Student: The target is GTP pyrophosphokinase, with this sequence: MNKSEQSMFELALSIAKKAHEGQYDKAGVVYIKHPLFVASLVDTQEEKAVALLHDVLEDSPYTAEELILAGLPETVVTAVQVLTKKKGQDYQQYLELVKSNPIARCVKLADLKHNSDLSRLATITEKDLERFEKYKKAIDYLSM

The starting design is a 68-residue minibinder: QRRRRPNGVNPFSDEEMRLIERVMAEILRRALAGARSGEDGERIRRMVADFLRALRAHNARARALAAQ

Where do they meet?

Tutor: The structures and binding outcomes here are all computed by a model, and none is measured experimentally. The binder lays a loop and two helices over a mostly helical site. In the loop, F12 sits among target F9, A39, S40 and K48. The first helix runs along target F9, L13, K17 and I32, while the second covers target V29, V30, K33, L36 and F37 and reaches S40.

Student: The first trial is the binder mutation R4I, at a loop arginine with no lasting target contact. Does it leave binding unchanged?

Tutor: No, predicted binding goes down. I4 touches target L109, but binder M24 loses target I32, so the new contact may come at the expense of the helix's fit. The start remains the reference, meaning the best design so far, on which each trial is built and judged.

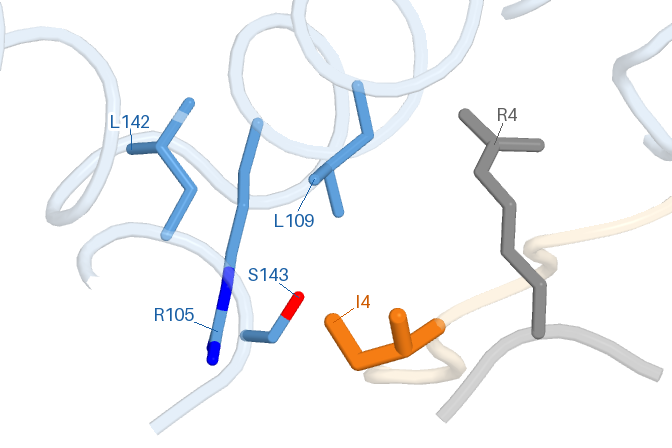
R4I near target R105, L109 and L142, with the old binder laid onto the new pose, the old side chain gray, the new one orange and target residues blue. In every panel, a dashed line is a polar contact in that particular model; the description keeps to bonds found in a majority of the models.

Student: What happens to affinity with F12W, at the phenylalanine among target F9, A39, S40 and K48?

Tutor: Predicted affinity falls sharply, and the binder can no longer be placed with confidence. Tryptophan is also aromatic, but its double ring is probably too large for this space.

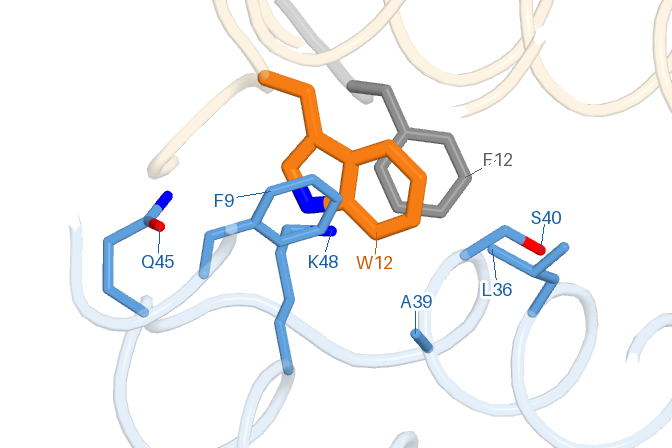
F12W among target F9, A39, S40 and K48.

Student: Binder V9 rests on target L41, and binder E15, in the first helix, grazes target Q6. What does V9A+E15I do to the strength of the complex?

Tutor: Nothing notable is predicted, so the reference stays. The backbone of A9 hydrogen bonds to target D43, and I15 settles against target Q6. These contacts may offset the loss of the valine's packing.

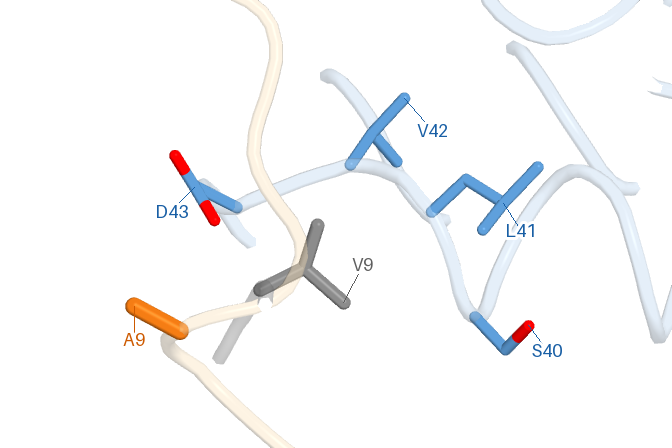
V9A beside target L41, V42 and D43.

Student: Binder V23 lies in the first helix against target L13 and K17. Assess whether V23R damages binding.

Tutor: It does; modelled binding suffers badly, with no reliable pose. A long, positive side chain probably fits poorly against a leucine and a like-charged lysine.

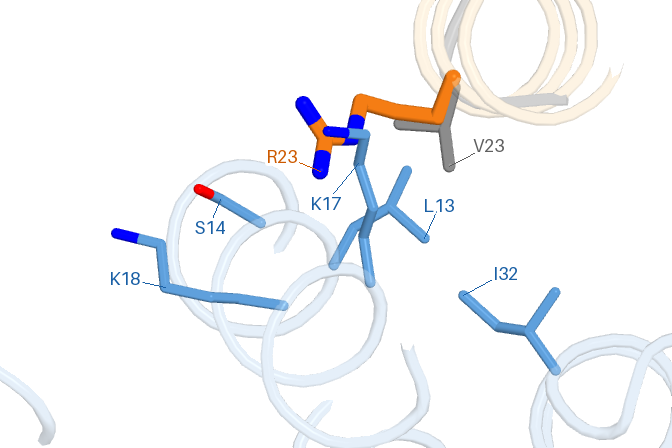
V23R laid onto the reference pose, near target L13, K17 and K18.

Student: Binder I20 touches target F9 and L36, while F51, in the binder's second helix, touches target K33, L36 and F37. Would I20F+F51Q be a stronger or a weaker candidate?

Tutor: Much weaker, the prediction suggests, and its placement is uncertain. The ring at 20 may crowd the interface, and glutamine at 51 gives up a broad nonpolar face. Either could be responsible.

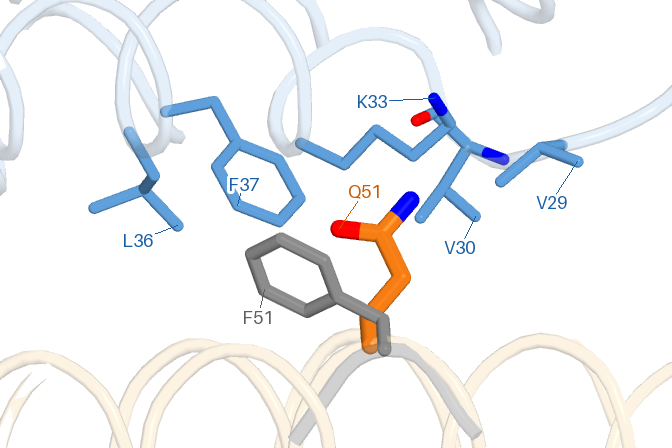
F51Q laid onto the reference pose, near target K33, L36 and F37.

Student: I20F+R30H pairs that same change beside target F9 and L36 with replacing an arginine that forms a salt bridge to target E21, near K17. Is binding unchanged?

Tutor: No, computed binding drops steeply, leaving no dependable contacts to read. Suspicion falls on I20F, which both pairs share, though neither isolates it.

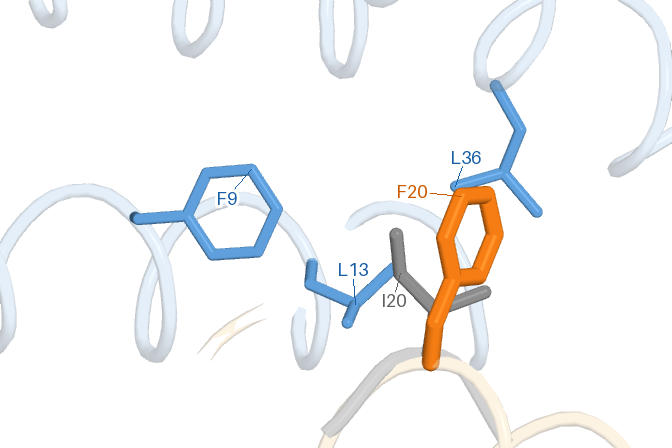
I20F laid onto the reference pose, near target F9, L13 and L36.

Student: Binder L19, in the first helix, leans on target E10. What happens to affinity when L19E is introduced?

Tutor: It is predicted to fall a long way, and no convincing pose emerges. The likely cause is that a nonpolar contact becomes a negative charge facing another negative charge.

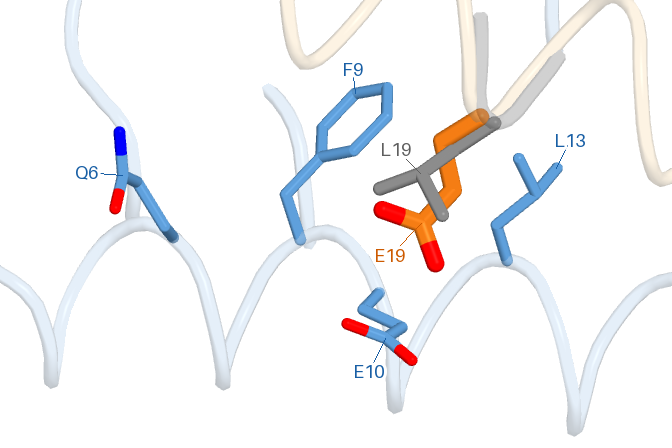
L19E beside target Q6, F9, E10 and L13.

Student: Binder E16 touches target F9 and hydrogen bonds to target Q45, and binder V23 meets target L13 and K17. What does E16V+V23S do to the complex?

Tutor: It greatly weakens the modelled complex, whose arrangement becomes uncertain. Valine cannot make that side-chain hydrogen bond, and serine offers little nonpolar surface, so both may contribute.

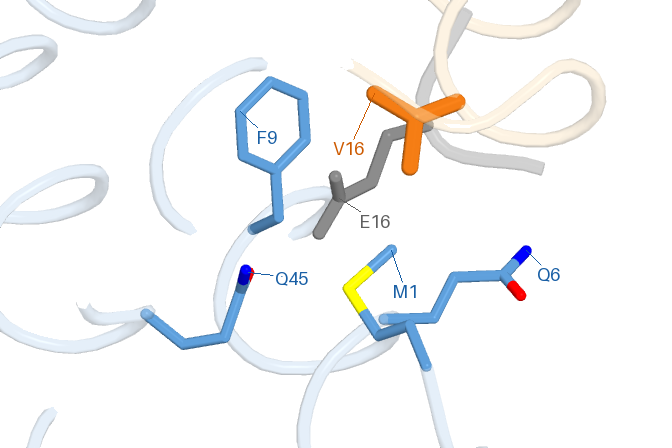
E16V near target Q6, F9 and Q45.

Student: Binder E26 forms a salt bridge with target K17, and binder M47, in the second helix, covers target V29 and V30. Assess whether E26Y+M47Y damages binding.

Tutor: It does; predicted binding suffers. Y26 still touches target K17 and hydrogen bonds to target E21, while Y47 shifts to target A27 and V29. These contacts may not repay the lost charge pair and the methionine's flexible fit.

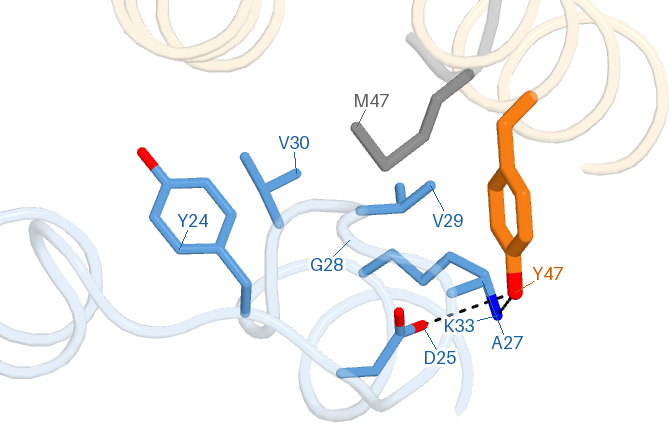
M47Y beside target A27, V29 and V30.

Student: Binder N10, in the loop, hydrogen bonds with target D43 and K48, while binder R22, in the first helix, has no steady partner. Would N10S+R22E be stronger or weaker?

Tutor: Stronger, by prediction, and it becomes the reference. S10 keeps hydrogen bonds to target D43 and K48, and E22 makes no lasting contact. Serine might suit the loop, or the charge reversal might help indirectly, but the contacts don't settle it.

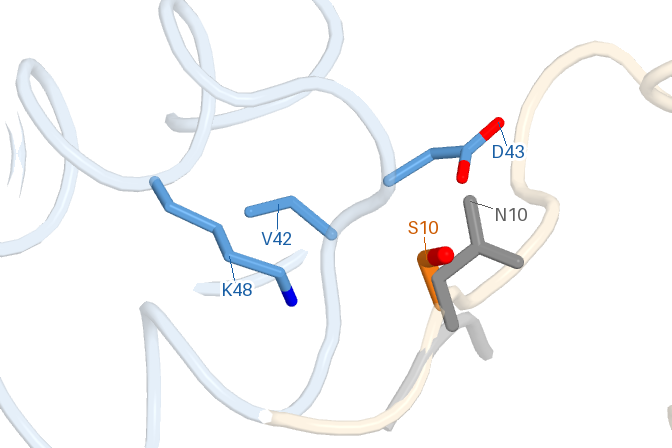
N10S beside target V42, D43 and K48.

Student: Binder F12 and I20 both touch target F9, with I20 also on target L36. Does F12L+I20Y leave binding unchanged?

Tutor: No, expected binding goes far down, without a trustworthy pose. Leucine may underfill the phenylalanine's space, while tyrosine adds bulk and a hydroxyl to a nonpolar patch.

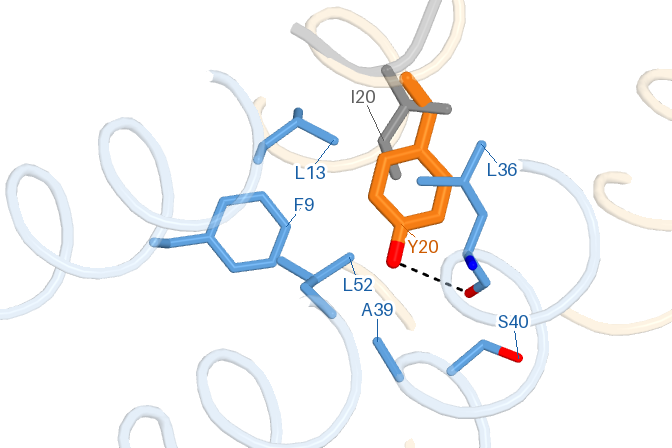
I20Y among target F9, L13 and L36.

Student: P6W+F12H changes a loop proline with no regular target contact, plus the ring lying against target F9, A39, S40 and K48. What happens to affinity?

Tutor: Computed affinity falls heavily, and the binder finds no clear seat. Histidine is smaller and more polar than phenylalanine, which plausibly matters here, although P6W could share the blame.

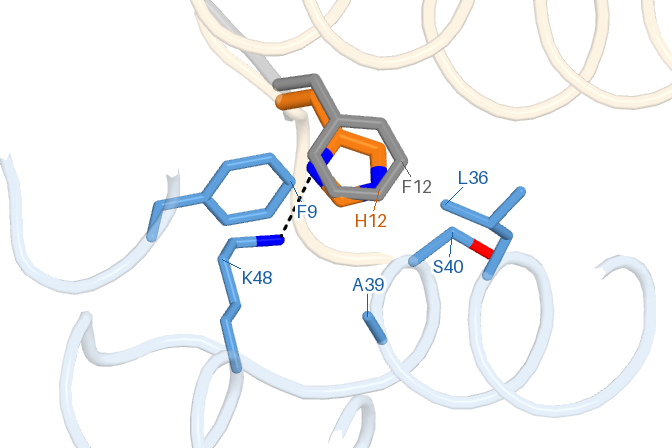
F12H among target F9, A39, S40 and K48.

Student: At opposite ends of the first helix's contact face, binder E16 meets target F9 and Q45, and binder R30 pairs with target E21. What does E16Q+R30E do to the complex?

Tutor: It strengthens the predicted complex and becomes the reference. Q16 keeps both contacts and adds target M1. E30 now forms a salt bridge with target K17, though it sits near the like-charged target E21. The added packing or the switch of charge partner could explain the gain.

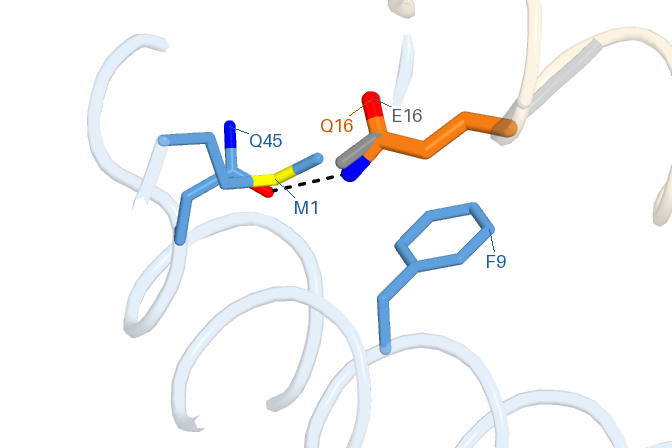
E16Q beside target M1, F9 and Q45.

Student: Assess whether F12D+L19V damages binding. It replaces the ring beside target F9 and A39, and the leucine on target E10.

Tutor: It does; binding suffers severely in the model, and the pose is unresolved. Aspartate puts a charge where a nonpolar ring was, which is probably costly, and the shorter valine may lose reach.

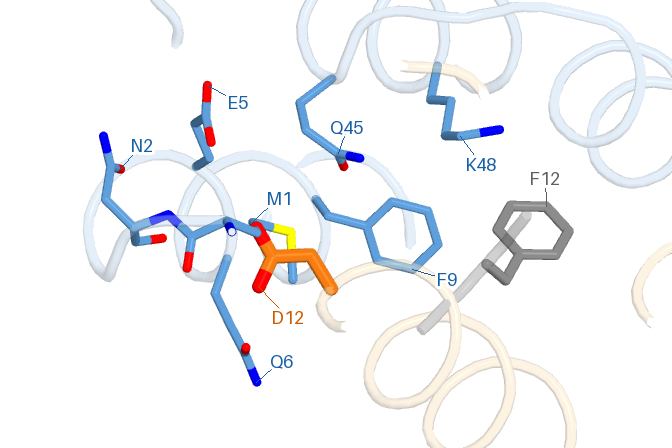
F12D laid onto the reference pose, with target F9, Q45 and K48.

Student: Binder S10 hydrogen bonds with target V42, D43 and K48, and binder M47 covers target V29 and V30. Would S10N+M47Q be stronger or weaker?

Tutor: Neither; it is predicted to be about equivalent, and the reference stays. N10 bonds to target D43 and K48, and Q47 keeps target V29. Binder V9 and M24 pick up target V42 and L36 respectively, and binder R43 bonds to the backbone of target G28. Both positions seem tolerant, unless opposing effects cancel.

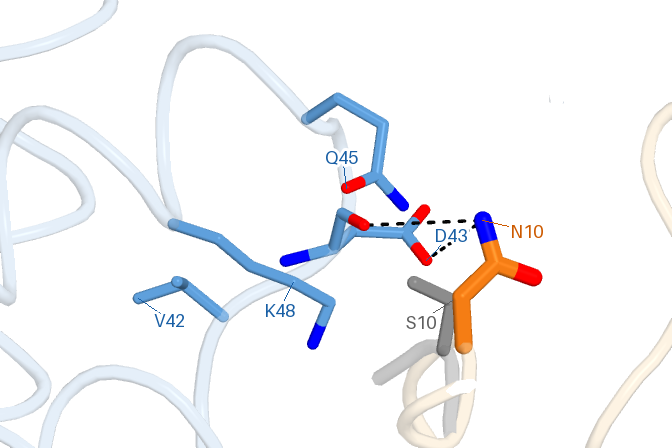
S10N beside target V42, D43 and K48.

Student: Binder A62, in the second helix, has no persistent contact with the target. Does A62V leave binding unchanged?

Tutor: No, predicted binding goes up, and this becomes the reference. V62 has no persistent contact either, so the interface doesn't explain the gain. Better packing within the binder is one possibility.

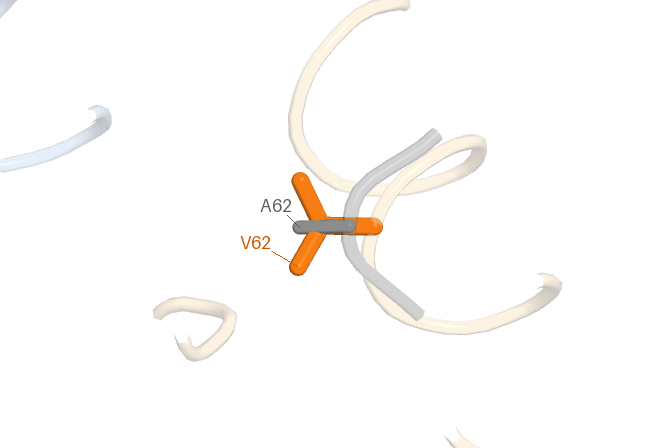
A62V, with no target residue close enough to be drawn.

Student: Binder R5, in the loop, just brushes target C106, and binder Q16 meets target M1, F9 and Q45. What happens to affinity with R5S+Q16E?

Tutor: Modelled affinity holds about steady, so the reference stays. S5 hydrogen bonds to target D43, while E16 keeps target F9 and Q45 but loses M1. Either the changes balance, or glutamine and glutamate serve similarly at 16.

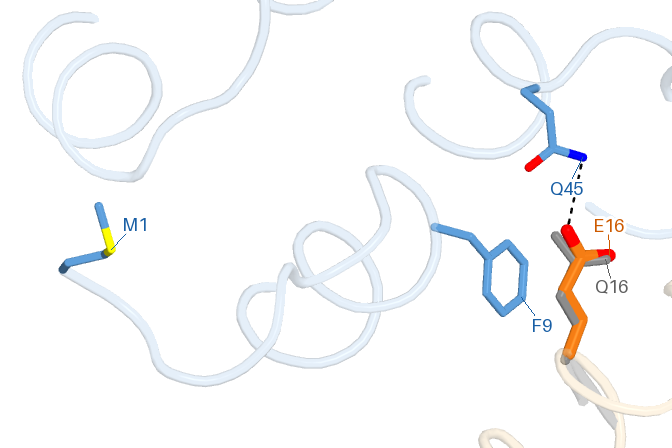
Q16E near target M1, F9 and Q45.

Student: Binder I27 lies against target K17, V30 and I32, and binder M47 against target V29. What does I27R+M47Q do to the complex?

Tutor: Nothing notable in predicted strength, and the reference is kept. R27 touches target K17 and V30 and bonds to that lysine's backbone, while Q47 retains target V29. Binder A31 gains target Y24, but binder M24 loses target I32, binder E30 loses its salt bridge, and binder E15 nears the like-charged target E10. Arginine's long stem may partly stand in for isoleucine, with gains and losses evening out.

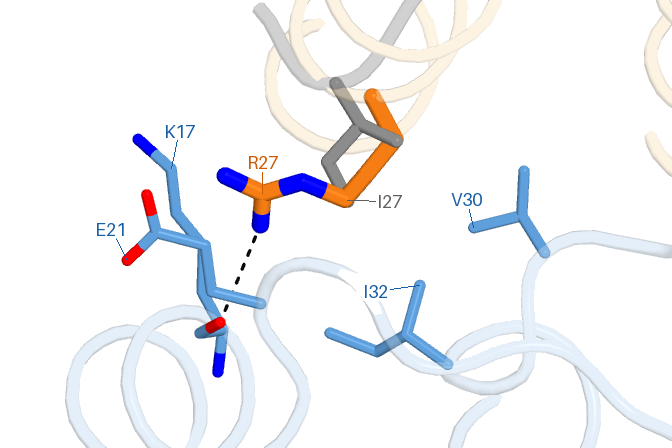
I27R among target K17, E21, V30 and I32.

Student: Which design comes out best overall?

Tutor: The one carrying N10S+E16Q+R22E+R30E+A62V. It is predicted to bind far better than the start, with a confidently modelled interface. Its sequence is: QRRRRPNGVSPFSDEQMRLIEEVMAEILREALAGARSGEDGERIRRMVADFLRALRAHNARVRALAAQ

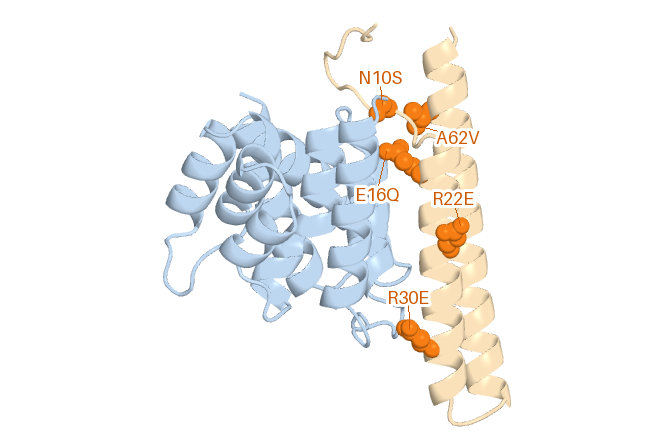
The final complex, with the target pale blue, the binder pale orange and the side chains that differ from the start as orange spheres.

Student: So what does this target want from a binder?

Tutor: The predictions favor a closely fitted nonpolar core: phenylalanine at binder 12 beside target F9, leucine at 19 against target E10, and compact valine at 23 against target L13 and K17. Binder I20 and F51, which share target L36, also look worth keeping, though that evidence comes from paired mutations.

Around the core, they favor polar partners: serine or asparagine at binder 10 for target D43, glutamine or glutamate at 16 for target Q45, and glutamates at 26 and 30 for target K17. None of these is tested alone, and binder H58, which bonds to target S40, is never varied. Valine at binder 62 helps by itself, for reasons that remain unclear, and positions 27 and 47 seem able to accept some long polar side chains.

They argue against replacing binder F12, putting an acid at 19 or arginine at 23, and probably against aromatic rings at 20. A new contact is not enough to improve predicted binding, so preserve the core's fit first and vary the edges.